The surface covered by this nanobody lay on a polyketide cyclase from Sulfuriferula, where short strands and their connecting loops sat beside a helix. It offered aromatic and aliphatic side chains, exposed backbone and several acidic groups.

Target sequence, possibly one domain of the protein: MDWSHIIIPEIPVAAILQHCTLANLPRLCTDVYHVEDIVADGSTARTECLWGVFELECRPIRNGIRYALTSCPNAFQWTVTSRHGETVVHGSINQMTPDPEFAESIAEFLQNFHSGLRQQAHRNDNPPSEP

Starting nanobody: QVQLQESGGGLVQPGGSLRLSCAASGSGFRVLIMGWYRQVPGKERELVATIYLMGQTVFADSARGRFTISRGNAKNTVYLQMNNLKPEDTAVYYCWSLTRSRRRTSTWGQGTQVTVSS

A model of the two together, with the target as the first chain:
Amino acid sequence: MDWSHIIIPEIPVAAILQHCTLANLPRLCTDVYHVEDIVADGSTARTECLWGVFELECRPIRNGIRYALTSCPNAFQWTVTSRHGETVVHGSINQMTPDPEFAESIAEFLQNFHSGLRQQAHRNDNPPSEP
Amino acid sequence: QVQLQESGGGLVQPGGSLRLSCAASGSGFRVLIMGWYRQVPGKERELVATIYLMGQTVFADSARGRFTISRGNAKNTVYLQMNNLKPEDTAVYYCWSLTRSRRRTSTWGQGTQVTVSS
Repeated sequence: MDWSHIIIPEIPVAAILQHCTLANLPRLCTDVYHVEDIVADGSTARTECLWGVFELECRPIRNGIRYALTSCPNAFQWTVTSRHGETVVHGSINQMTPDPEFAESIAEFLQNFHSGLRQQAHRNDNPPSEP
Repeated sequence: QVQLQESGGGLVQPGGSLRLSCAASGSGFRVLIMGWYRQVPGKERELVATIYLMGQTVFADSARGRFTISRGNAKNTVYLQMNNLKPEDTAVYYCWSLTRSRRRTSTWGQGTQVTVSS
């Protein structure tokens, strides 16, 4: 099962890489409470969120980044990618028909992340330097 | 507004058991997380156990294997079953909850005294 949110105008990939880090994740999404034990290259950490405590990964991908709860039995992961004038926040789990309460909580998590990213990327304190 | 009501504290001998209960009351909210903290006078409040939205649990090392945490059927009540109690478990036990209505709100209970003594 998957979810998508669209941000217009497009966030430059450089800004995605700047904001979408493990250290900044709690500021992007209020459903993430703690991120700790971030490894030196910033690729993995331990997180506390509304579903519990998980191993967490953040890695660059083509045109963006991918977050994954790597110890999650539902394989929850989400991506932020920019192309064709828009930025897409896309999330997925390995269940086709999840518990409706769980599905609702994922939708809310991704909405909170989408809102936080949109706010940080559109703040005037660092205007885009690249068209 | 959410209120937390705790019960089940008291005096118990070493090796004994107690069951703490906490109920979240009010309207127009959803409980996300519930848990128990404890505090010995002069020390900081410390985690005992947490239960998350979908039932994952986390325990402090001092509680693991002796304590269990569970939620009631409506998910607005949390229980802490404390077995094989030791004098060092003596503390005020606080219920804590994270809830959502329009926004997230954290709430503490008033605390319940647990005393483990001969």

Residues are numbered sequentially along each chain, not by an antibody scheme. Every structure and outcome here came from computation, not from measurement. Each design was made from the best one so far, the working design, and compared with it.

The first swap, R30→K in CDR1, came out ahead in the prediction. Lysine kept the salt bridge that arginine had made with target E108, while binder R104 lost its hydrogen bond to target T30 itself and its packing against D31. Either base could evidently pair with the glutamate, and the contacts did not explain the gain. K30 entered the working design.

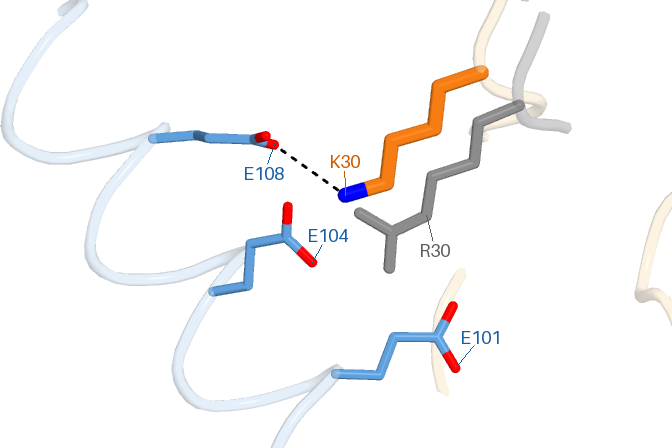
Binder R30→K near target E101, E104 and E108, with the old side chain in gray, the new one in orange and target residues in blue. The close-ups each come from a single predicted structure, whose polar contacts are dashed; the description keeps to bonds found in a majority of the models.

I33→W, also in CDR1, finished far behind in the prediction. Isoleucine had rested against target Y33. Tryptophan reached E48 and L50 as well and hydrogen-bonded to the L50 backbone, but binder Y52 lost touch with target L50, and binder R104 with target Y33. The large indole may have made its contacts at its neighbors' expense.

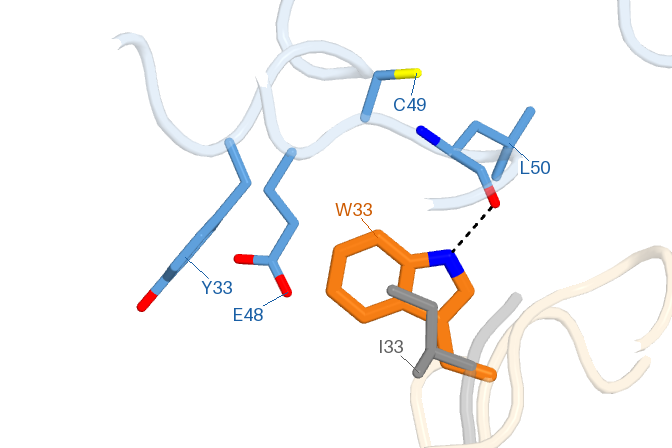
Binder I33→W with target Y33, E48, C49 and L50.

In CDR2, M54→V left the design far behind. Valine touched target F102, as methionine had, and added W51, yet binder Y52 came away from target L50 and framework K75 stopped packing against target E101. A short, branched side chain perhaps could not reach F102 without disturbing the surrounding fit.

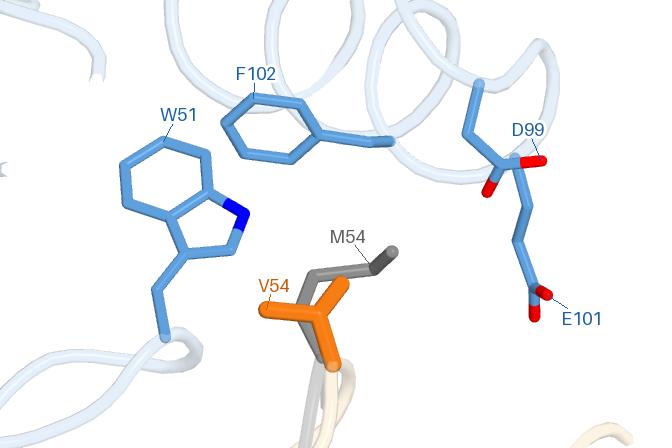
Binder M54→V with target W51, D99, E101 and F102.

With Q56→V, further along CDR2, the design came out behind. Glutamine had lain against target G52 and hydrogen-bonded to the backbone of target V53, whereas valine only grazed W51. Exposed backbone offers polar partners that a hydrocarbon side chain cannot satisfy, which may account for the setback.

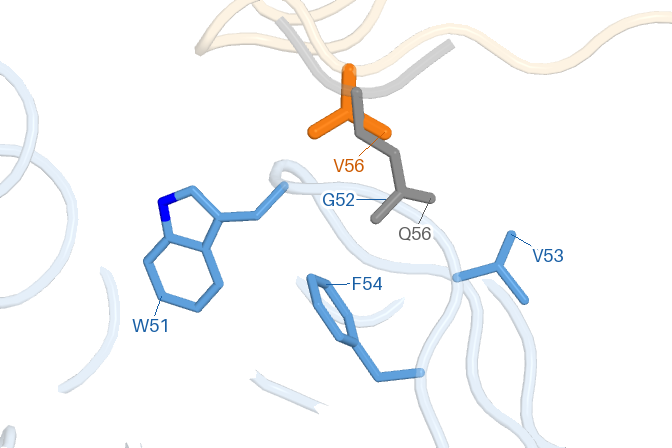
Binder Q56→V with target W51, G52, V53 and F54.

The prediction put Y52→F, another CDR2 swap, behind the working design. The ring still met target E48, W51 and G52, but the hydrogen bond to E48 and the contact with L50 disappeared. Among other changes, binder K30 traded target E108 for E104. Since only a hydroxyl had been removed, that group probably helped hold the loop in place.

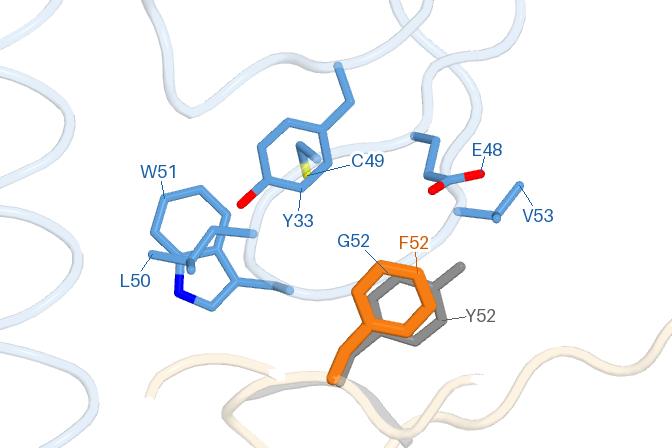
Binder Y52→F with target Y33 and the stretch from E48 to V53.

Q56→G and V58→E in CDR2, combined with R104→L in CDR3, came out far behind. Glycine gave up glutamine's backbone hydrogen bond, binder E58 leaned more closely on target V53, and leucine lost arginine's hold on target T30 and Y33. The whole nanobody shifted, and binder M54 left target F102 while bonding backbone to backbone with L50. No single swap could be assigned the loss.

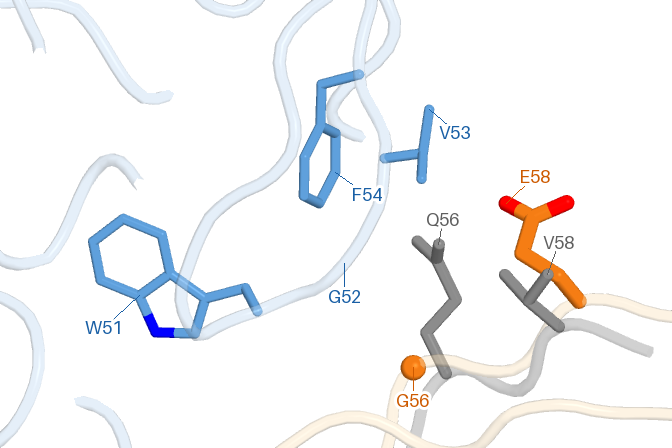
Binder Q56→G and V58→E with target W51, G52, V53 and F54.

The next design joined I33→V in CDR1 with L98→F and R104→K in CDR3, and it moved ahead in the prediction. Valine touched target L50 as well as Y33, phenylalanine took over leucine's contact with target Y33, and lysine stayed against target T30 without arginine's backbone hydrogen bond. Binder L32, M54 and R100 gained packing against target L50, E101 and E108, respectively. A closer overall fit may have helped, though the credit could not be divided. All three swaps were carried forward.

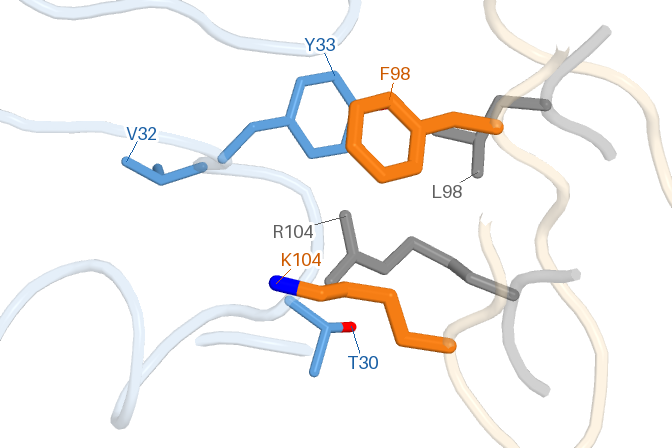
Binder R104→K and L98→F with target T30, V32 and Y33.

R103→G in CDR3 came out about level. Neither residue made lasting contact with the target, so this side chain appeared to contribute little. The working design kept its arginine.

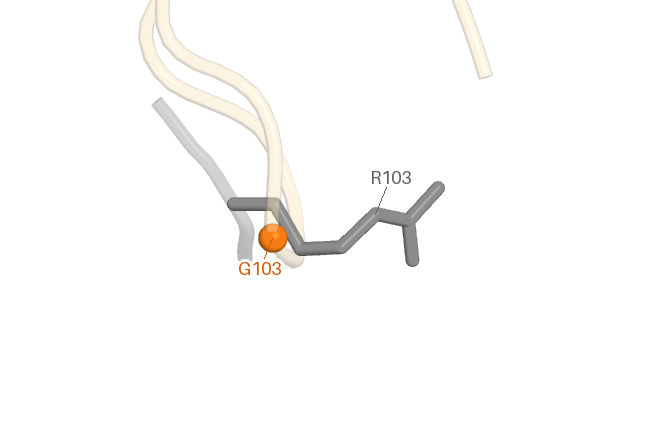
Binder R103→G, with no target residue close enough to be drawn.

Together, the CDR3 swaps T99→S, S101→G and R102→P fell behind. None of these positions engaged the target consistently before or after, so the contacts offered no explanation. Glycine loosens a backbone and proline restricts it, and the combination may have changed how the loop presented binder R100.

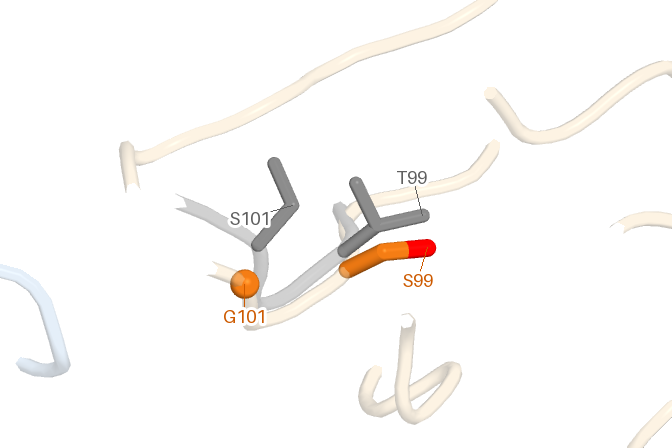
Binder T99→S and S101→G, with no target residue close enough to be drawn.

Q56→L in CDR2 landed far behind in the prediction. The nanobody could no longer be placed reliably, so nothing could be said of leucine's contacts. Like valine, it lacked the amide that had bonded to the backbone of target V53, although that alone did not explain the larger loss.

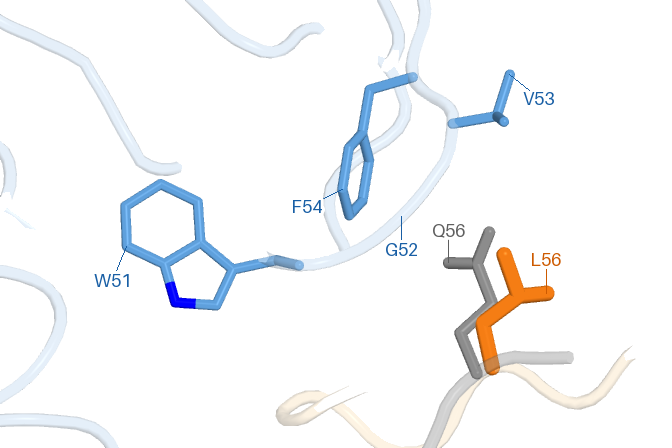
Binder Q56→L with target W51, G52, V53 and F54.

A design carrying L53→I in CDR2 with R100→L and K104→A in CDR3 ended up far behind. Binder L53 had lain against target L50 and shared a backbone hydrogen bond with it, R100 had formed salt bridges with target D31 and E108, and K104 had touched target T30. The variant gave no trustworthy arrangement. Removing positive charge beside an acidic patch was a plausible cause, but the swaps were not separated.

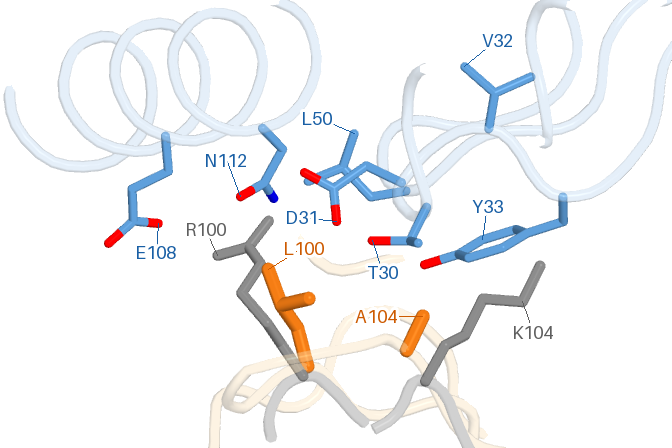
Binder R100→L and K104→A, laid onto the earlier design's pose, with target residues including T30, D31 and E108.

On its own, R100→P in CDR3 also came out far behind, with the binder's position left uncertain. Proline could not replace arginine's salt bridges to target D31 and E108, and it also constrained the backbone. Either effect could have mattered.

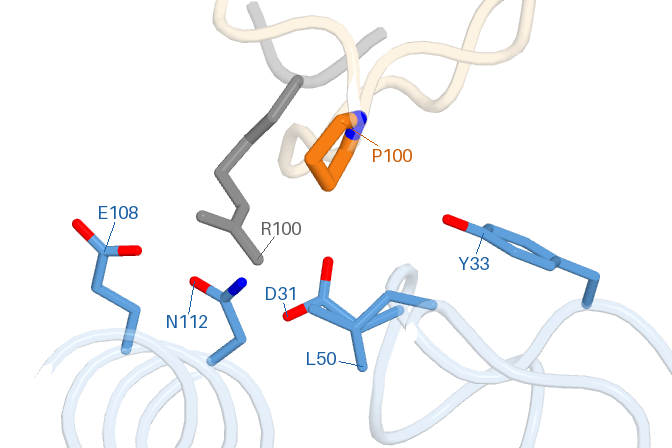
Binder R100→P, laid onto the earlier design's pose, with target D31, Y33, L50, E108 and N112.

V33→F in CDR1 brought the design out ahead in the prediction. Phenylalanine kept valine's contacts with target Y33 and L50 and extended to E48 and C49. Binder L32, W96 and F98 newly met target D31, Y33 and V32, respectively. Binder Q56 lost its contacts, showing that they were dispensable in this setting, and R100 lost its packing against target E108. A single ring seemed to fill the space that the larger tryptophan may have crowded, though tryptophan had been tried among different neighbors. F33 joined the working design.

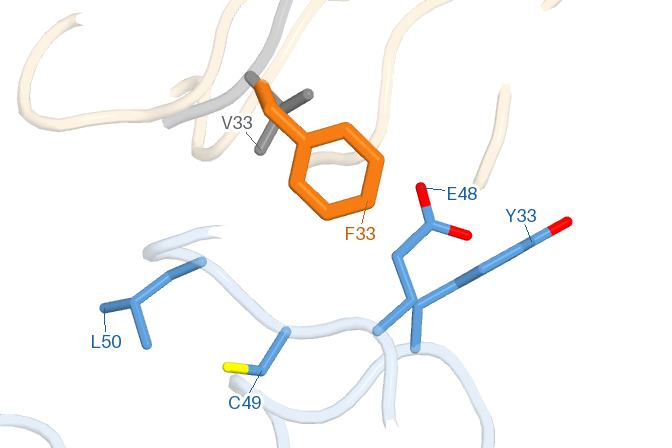
Binder V33→F with target Y33, E48, C49 and L50.

For L53→Y in CDR2, the prediction placed the design far behind. No dependable complex emerged. Leucine had sat against target L50 just where the two backbones hydrogen-bonded, and a bulky phenol may not have fitted so close an approach.

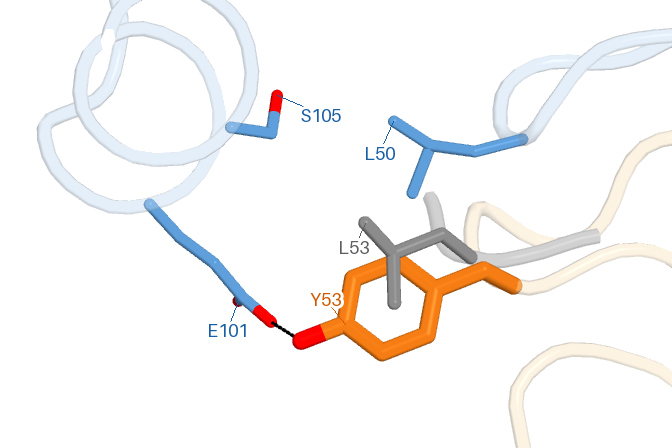
Binder L53→Y with target L50, E101 and S105.

K104→L in CDR3 came out behind. In the working design, lysine by now donated hydrogen bonds to the backbone of target P26 and V32. Leucine kept the contact with target T30 but could not make those bonds, and binder R100 lost its packing against target D31. The position seemed to benefit from a polar tip able to reach backbone carbonyls.

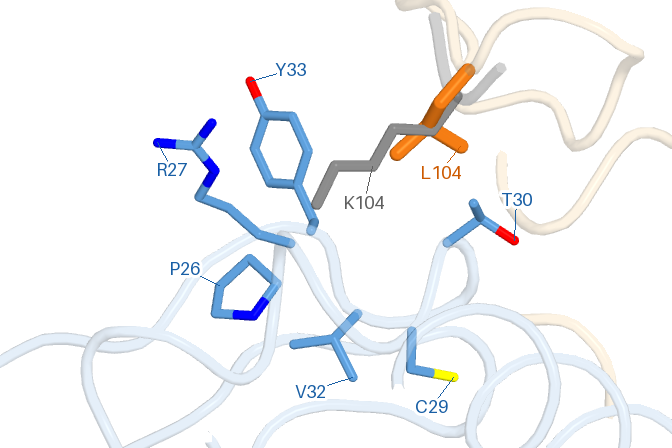
Binder K104→L with target P26, R27, C29, T30, V32 and Y33.

The best design overall was the one produced by V33→F. It differed from the start by R30→K, I33→F, L98→F and R104→K, and it came out far ahead of the start in the prediction, with a confidently modelled interface.

Final nanobody: QVQLQESGGGLVQPGGSLRLSCAASGSGFKVLFMGWYRQVPGKERELVATIYLMGQTVFADSARGRFTISRGNAKNTVYLQMNNLKPEDTAVYYCWSFTRSRRKTSTWGQGTQVTVSS

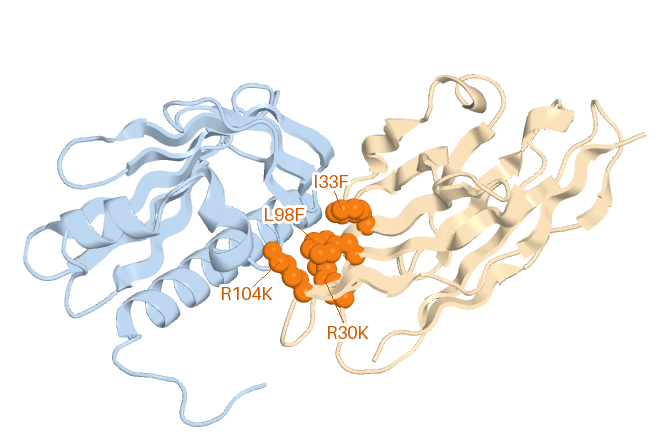
The whole final complex, with the target in pale blue, the binder in pale orange and the side chains that differ from the start as orange spheres.

The predictions favored a binder with a snug, largely aromatic center over target Y33 and L50. Phenylalanine suited binder position 33, with L32, W96 and F98 around it. Along target E48 to G52, they favored binder Y52 with its hydroxyl and L53 with its backbone pairing, while the long, flexible M54 reached target F102.

Around that center, the favored side chains were basic: binder K30 for target E108, R100 for target D31 and E108, and K104 for the backbone of target P26 and V32. Framework K75, never varied, paired with target E101. Glutamine remained preferable to the aliphatic residues tried at binder position 56, even though its contacts had faded by the end.

The changes to avoid, as computed, were tryptophan at binder position 33, phenylalanine at 52, tyrosine at 53, valine at 54, valine or leucine at 56, proline at 100 and leucine at 104. Remodelling the CDR3 residues around R100 was also disfavored, although position 103 tolerated the loss of its side chain.